The surface this nanobody covers lies on an AsnC family transcriptional regulator from Paracoccus. It combines exposed beta strands with a neighboring patch of hydrophobic and aromatic side chains, bordered by arginines. Nothing here has been tested at the bench: the structures and all effects on binding are a model's predictions.

The target sequence: MPDATDRRILRQLLADPGIANAELAERAGVTPASLWRRLERMRETGTIRATESRIDWRRLGYEVEVSLRFTLDKTDPRAFDDFIAAARRVPEVTEIQTFLGSVDLRLSVIARDMAHWQQIYRESILTLPHVTDSDALMLVSTIKDVQELPL

The starting nanobody: QVQLVESGGGLVQAGGSLRLSCAASGRTDDIRIMGWFRQAPGKERESVAAIVWFDGRTHYADSVKGRFTISRDNSKNTVYLQMNSLKPEDTAVYYCAALVLRVSSRGGPYIYWGQGTQVTVSS

Modelled complex:
Amino acid sequence: MPDATDRRILRQLLADPGIANAELAERAGVTPASLWRRLERMRETGTIRATESRIDWRRLGYEVEVSLRFTLDKTDPRAFDDFIAAARRVPEVTEIQTFLGSVDLRLSVIARDMAHWQQIYRESILTLPHVTDSDALMLVSTIKDVQELPL
Amino acid sequence: QVQLVESGGGLVQAGGSLRLSCAASGRTDDIRIMGWFRQAPGKERESVAAIVWFDGRTHYADSVKGRFTISRDNSKNTVYLQMNSLKPEDTAVYYCAALVLRVSSRGGPYIYWGQGTQVTVSS
């Protein structure tokens, strides 16, 4: 969980995403070593995203992004492991998330265009094991791509 | 985790050529896209070129189209950037990057970066 110091770092970084690390450390009141350690932890735990890198990859001609939500038949104790192993083998899957709730897993899938998405769907998604329900959400636009402080 | 090591940077006269290499190690079977970015002093990091690991499709920034070529050698987990007809405005630190599969239950970043290699083009 981010502490008060982490929240100070996040506020400065969101206000000035191009801030130099030395200035960021000074404004947040930490040493450069502490800053590096805290930033690495926040990236590893998902508190912050590498937003500049994500934007750049979309410029590579992958115009379609789909979020897929799945509910699995959990009467087989291997359901999650089998599903995740199969999803890992799909090259166009860029993210796998697990949940506790009505949705069991979510995948992010990238495709060049709708025709490519339909091919991925037929060949790789419909064959995923143990699925009892699925729902697909097409990314239409990103309205907010800078993390604001929900702290 | 994935580690990326760049090599091949240096000083070159305008009009010259350089070939950058980036070797990936660690959990390389999760790599989806590899690419090159660059950052000149006082500018934001920008994409240069990228290659989709599984099908070899490429993309280039407009500023380098026709001059730079990205390629891969999957057997060595290595991506290359051949830079021809270099201009002083190509001067920057060049970073290799890998977009990897992210499984959130384990955490961790989905973009891995190399340390960068300096390219300097003199007039």

Residues are numbered sequentially along each chain, without an antibody numbering scheme. Each candidate is made from the incumbent, the leading design at that point, and compared with it.

What happens when the binder's Asp30 goes to Ile, Arg32 to His and Tyr110 to Leu? Asp30 forms a salt bridge with the target's Arg88, Arg32 hydrogen-bonds to the target backbone at Arg88, Pro91 and Val93, and Tyr110 has no regular partner. The modelled interaction gets weaker, and the candidate cannot be placed reliably. Losing CDR1's polar anchors is a plausible cause, though no single mutation can be blamed.

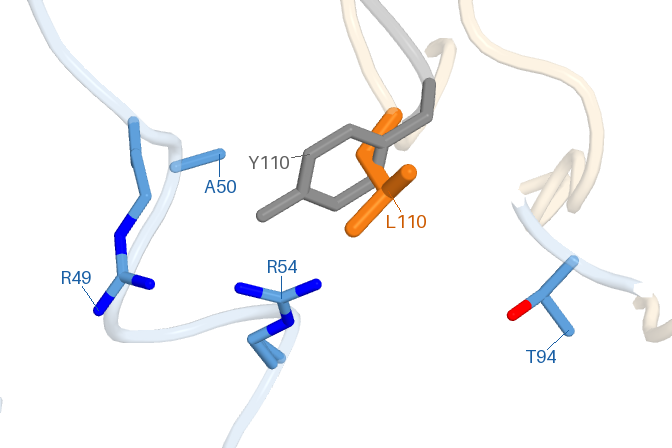
Tyr110 to Leu near the target's Arg49, Ala50, Arg54 and Thr94, with the old side chain gray, the new one orange and target residues blue. The close-ups each come from a single predicted structure, whose polar contacts are dashed; the discussion ignores those that don't recur across predictions.

How does Ile33 to Leu fare? This CDR1 isoleucine rests against the target's Trp57 and Leu60. Predicted affinity increases, and the candidate becomes the incumbent. Leu33 keeps the Trp57 contact while the binder shifts, bringing its Leu99 against the target's Ile55 and its Arg106 near the target's Arg49. Moving the side chain's branch point probably lets the binder settle differently on this hydrophobic patch.

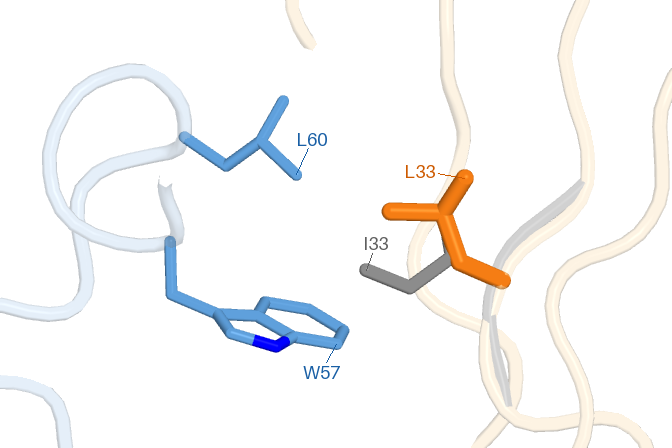
Ile33 to Leu beside the target's Trp57 and Leu60.

What does Ile111 to Lys do in CDR3? In the shifted pose, the isoleucine only grazes the target's Glu40. Computed binding is essentially unchanged, so the incumbent stays. The binder moves again: Lys111 brushes the target's Ser53, Pro150 and Leu151, and the binder's Arg102 pairs with Glu52, while its Trp113 leaves Glu40. Gains and losses appear to cancel.

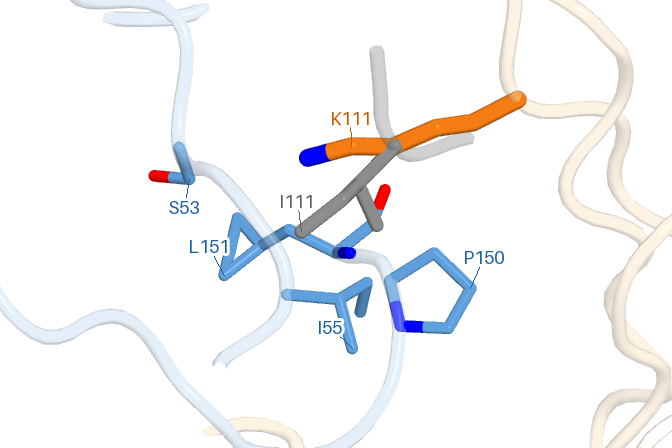
Ile111 to Lys with the target's Ser53, Ile55, Pro150 and Leu151.

What about Asp30 to Ser, Arg102 to Ser and Gly107 to Tyr together? Asp30 holds the salt bridge to the target's Arg88, while CDR3's Arg102 and Gly107 lightly touch the target's Ile96 and Gln97, respectively. This candidate comes out behind in the prediction, with no dependable binding geometry. The missing salt bridge could be responsible, but so could a bulky ring replacing a flexible glycine.

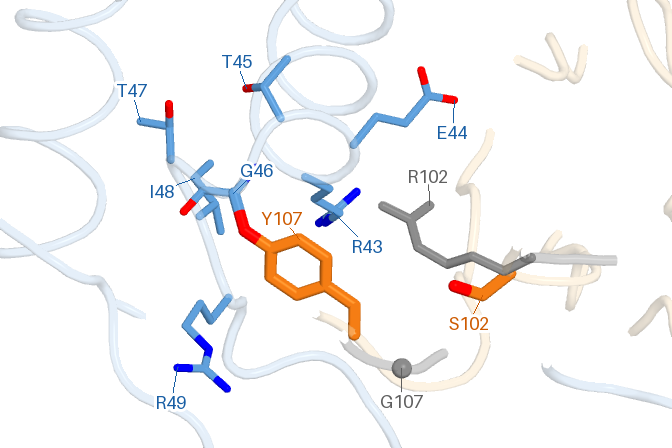
Gly107 to Tyr and Arg102 to Ser, with the target's stretch from Arg43 to Arg49.

What comes of Arg32 to Leu, Gly107 to Pro and Ile111 to Pro? Arg32 donates hydrogen bonds to the target backbone, whereas Gly107 and Ile111 just skim the target's Gln97 and Glu40. Predicted affinity decreases sharply, and the model finds no convincing placement. Leucine's side chain cannot make those hydrogen bonds, and the prolines restrict CDR3's shape. Either could contribute.

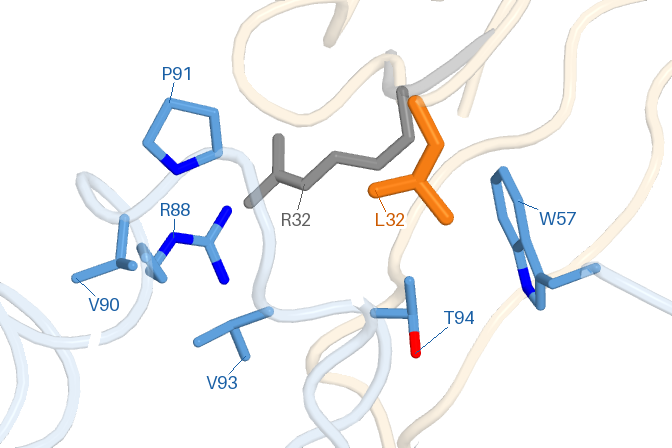
Arg32 to Leu among the target's Trp57, Arg88, Pro91 and Val93.

How does the binder take Arg57 to Glu, Ser104 to Glu and Pro109 to Ile? Arg57, in CDR2, lies against the target's Tyr62 and the like-charged Arg112. Ser104 shares a backbone hydrogen bond with the target's Ile96, and Pro109 sits at the fringe of Ser53. Computed binding goes down steeply, leaving the pose uncertain. A glutamate near Arg112 looks attractive on paper, but any benefit may be swamped by lost packing or a disturbed CDR3.

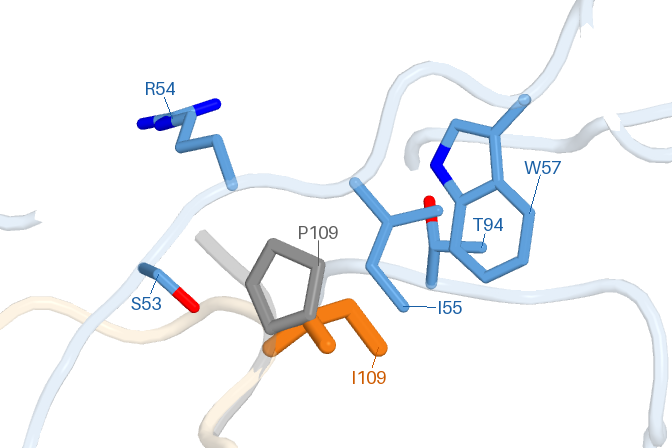
Pro109 to Ile near the target's Ser53, Arg54, Ile55, Trp57 and Thr94.

What is the effect of Tyr110 to Asn? The binder's tyrosine makes only glancing contact with the target's Glu40, Arg43 and Glu44. The prediction comes out about level, and the mutation is not kept. Asn110 finds no lasting partner, suggesting that the ring contributes little in this pose.

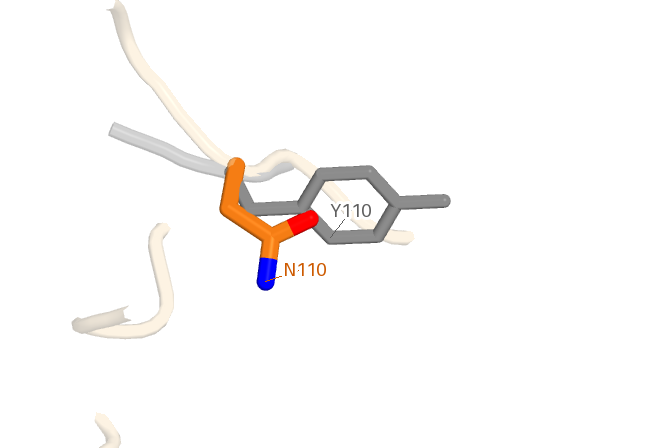
Tyr110 to Asn, with no target residue near enough to draw.

Where does Phe54 to Lys lead? This CDR2 ring nestles against the target's Tyr62, Pro91 and Glu92. The mutation is predicted to weaken binding greatly, and no trustworthy pose emerges. Although lysine might pair with Glu92, it probably cannot replace a flat ring's contact with tyrosine and proline.

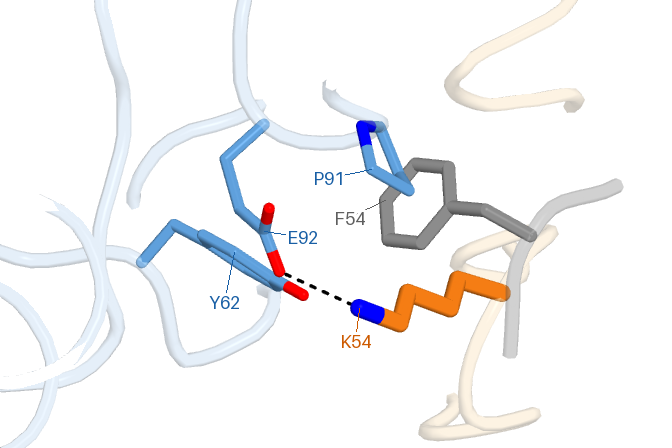
Phe54 to Lys beside the target's Tyr62, Pro91 and Glu92.

And Leu33 to Arg? The binder's leucine leans on the target's Trp57. The modelled interaction gets weaker, with no clear docking position. Arginine can stack on tryptophan, but burying its charge in such hydrophobic surroundings is likely to be costly.

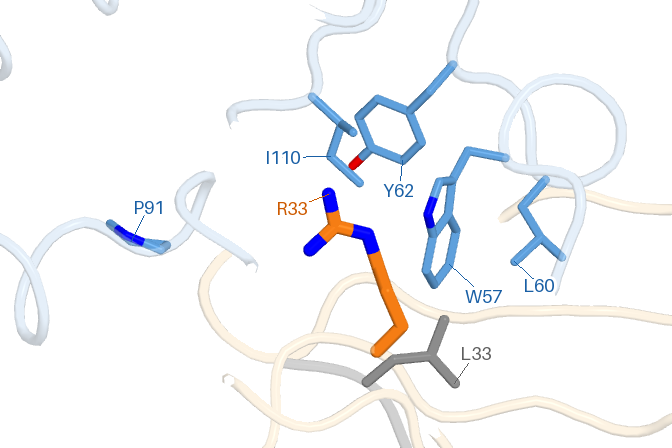
Leu33 to Arg among the target's Trp57, Leu60, Tyr62, Pro91 and Ile110.

How does Leu101 to Phe compare? This CDR3 leucine fits among the target's Arg88, Thr94, Glu95 and Ile96. The candidate falls far behind in the prediction and cannot be positioned with confidence. Both side chains are hydrophobic, so shape is the likely problem: the larger, rigid ring may not fit.

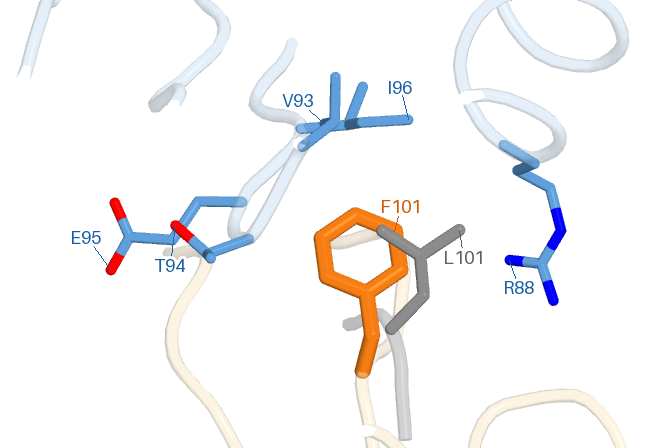
Leu101 to Phe with the target's Arg88 and Val93 through Ile96.

What follows from Arg106 to Glu? This CDR3 arginine lies against the target's Arg49, putting like charges together. Predicted affinity increases substantially, and the mutation is carried forward. Glu106 forms a salt bridge with the target's Arg88, while the binder's Ser104 gains contact with Gln97 and a hydrogen bond to the backbone of Thr98. Trading repulsion for attraction probably helps the loop settle along the target's strand.

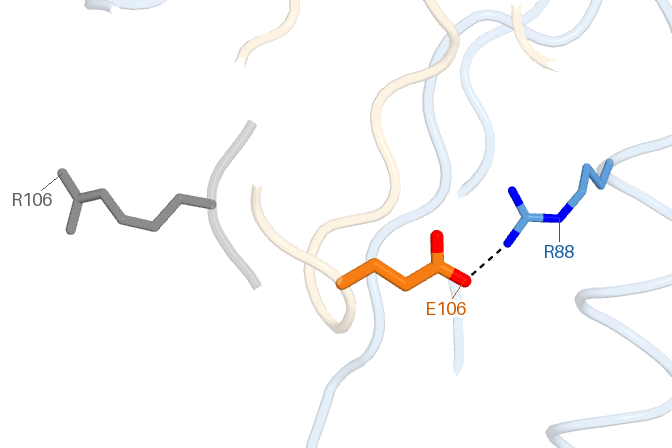
Arg106 to Glu with the target's Arg88.

What happens with Leu99 to Ala, Gly107 to Ser and Pro109 to Leu, all in CDR3? Leu99 touches the target's Ile55, and the other two have no consistent partners. Computed binding goes up, making this the incumbent. The pose shifts and Ala99 nearly lets go of Ile55, but Leu109 now covers the target's Ile55 and Thr94 and makes a backbone hydrogen bond with Ser53. Ser107 hydrogen-bonds to the target's Arg54. Removing proline frees a backbone NH, which may help, although the credit belongs to the set.

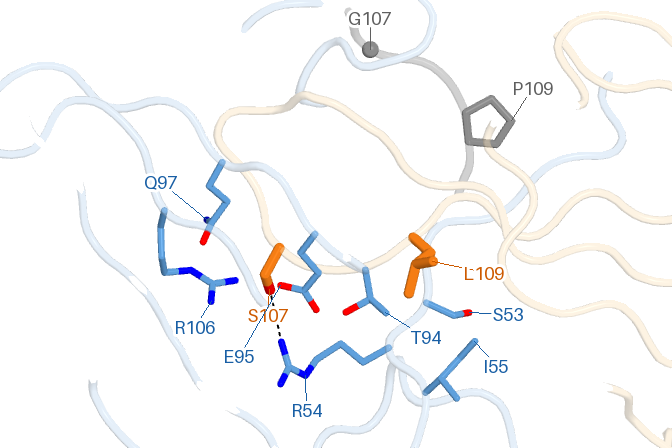
Pro109 to Leu and Gly107 to Ser with the target's Ser53, Arg54, Ile55 and Thr94.

What does Leu101 to Ser do? The binder's leucine now contacts the target's Arg88 and the run from Val93 to Ile96. The mutation is predicted to weaken binding. Ser101 retains only Thr94, and the binder's Leu109 loses its hold on the target's Ile55. Serine probably underfills a space that phenylalanine overfills.

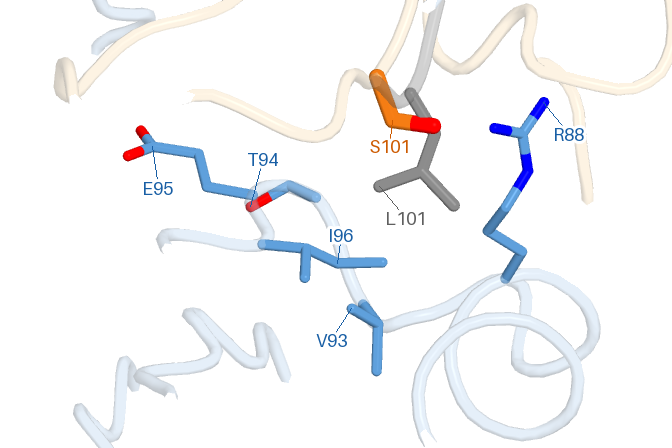
Leu101 to Ser with the target's Arg88 and Val93 through Ile96.

How about Asp29 to Glu? This CDR1 aspartate has no persistent contact with the target. Predicted affinity holds steady, and the incumbent remains. Glu29 also goes unpartnered, so its extra length seems to reach nothing useful.

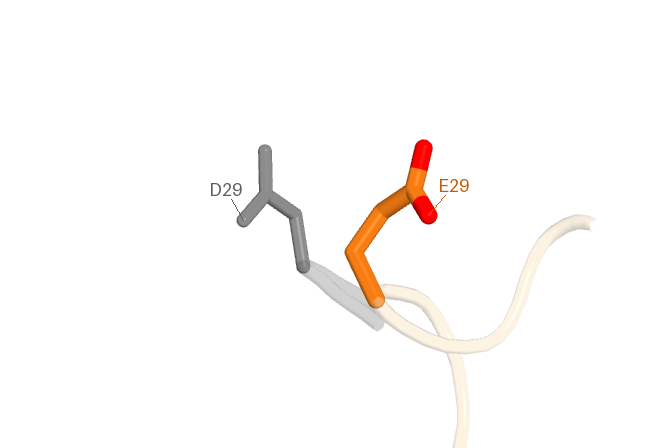
Asp29 to Glu, with no target residue within drawing range.

What is the result of Ile111 to Ser? In the current pose, the binder's isoleucine lies against the target's Ser53 and Leu149 and makes a backbone hydrogen bond with Thr51. The modelled interaction gets weaker. Ser111 merely brushes Ser53, the binder shifts, and its Ser104 loses a backbone bond to the target's Thr98. Side-chain bulk may help keep CDR3 aligned here. Lysine, which made no difference earlier, is also long, though it was tried in another pose.

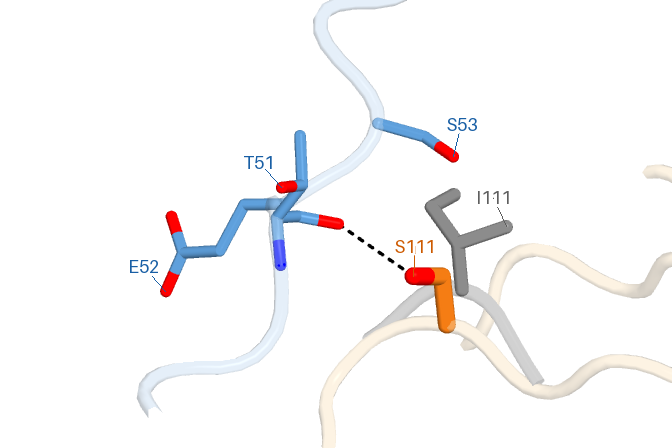
Ile111 to Ser beside the target's Thr51, Glu52 and Ser53.

How does Phe54 to Leu turn out? The binder's ring still sits against the target's Tyr62, Pro91 and Glu92. Computed binding drops a long way, and the model cannot settle on a pose. Taken with the lysine result, this suggests that the site needs an aromatic ring's size and flatness, beyond simple hydrophobicity.

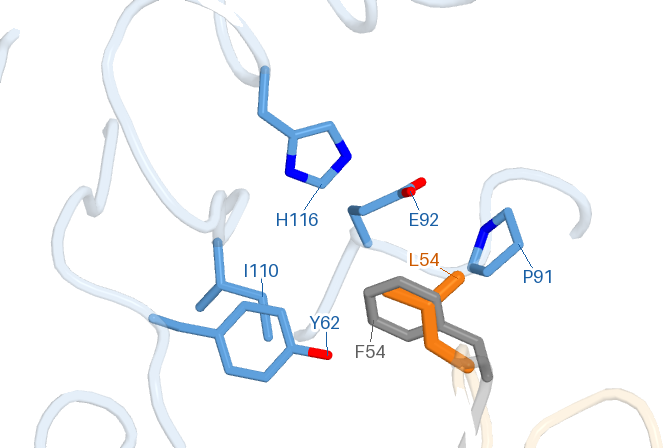
Phe54 to Leu among the target's Tyr62, Pro91, Glu92, Ile110 and His116.

The best design overall carries Ile33 to Leu, Leu99 to Ala, Arg106 to Glu, Gly107 to Ser and Pro109 to Leu. It comes out far ahead of the start in the prediction, with a confidently modelled interface.

Its sequence: QVQLVESGGGLVQAGGSLRLSCAASGRTDDIRLMGWFRQAPGKERESVAAIVWFDGRTHYADSVKGRFTISRDNSKNTVYLQMNSLKPEDTAVYYCAAAVLRVSSESGLYIYWGQGTQVTVSS

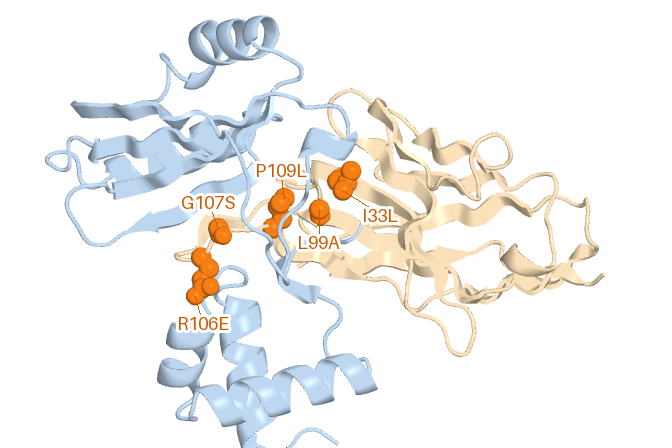
The final complex, with the target pale blue, the binder pale orange and side chains that differ from the start as orange spheres.

The predictions favor a binder with well-fitted hydrophobic anchors: Phe54 against the target's Tyr62 and Pro91, Leu101 beside its Val93 to Ile96, and Leu33 on the patch around Ile55, Trp57 and Leu60. They also favor a CDR3 that hydrogen-bonds, backbone to backbone, with the target's strands at Thr51, Ser53, Ile96 and Thr98. The binder's Ile111 supports that arrangement, as may Ala99, Ser107 and Leu109, which were only introduced together.

Among the binder's polar residues, Asp30 and Arg32 look worth keeping for their bonds to the target's Arg88 and nearby backbone, though neither was changed alone. Glutamate is preferred to arginine at binder position 106, but in the final pose it sits near the target's like-charged Glu52 without the Arg88 salt bridge, so that bridge may not be the whole explanation. The predictions argue against putting arginine at binder position 33, giving up the ring at 54, making 101 much larger or smaller, or trimming 111 to serine.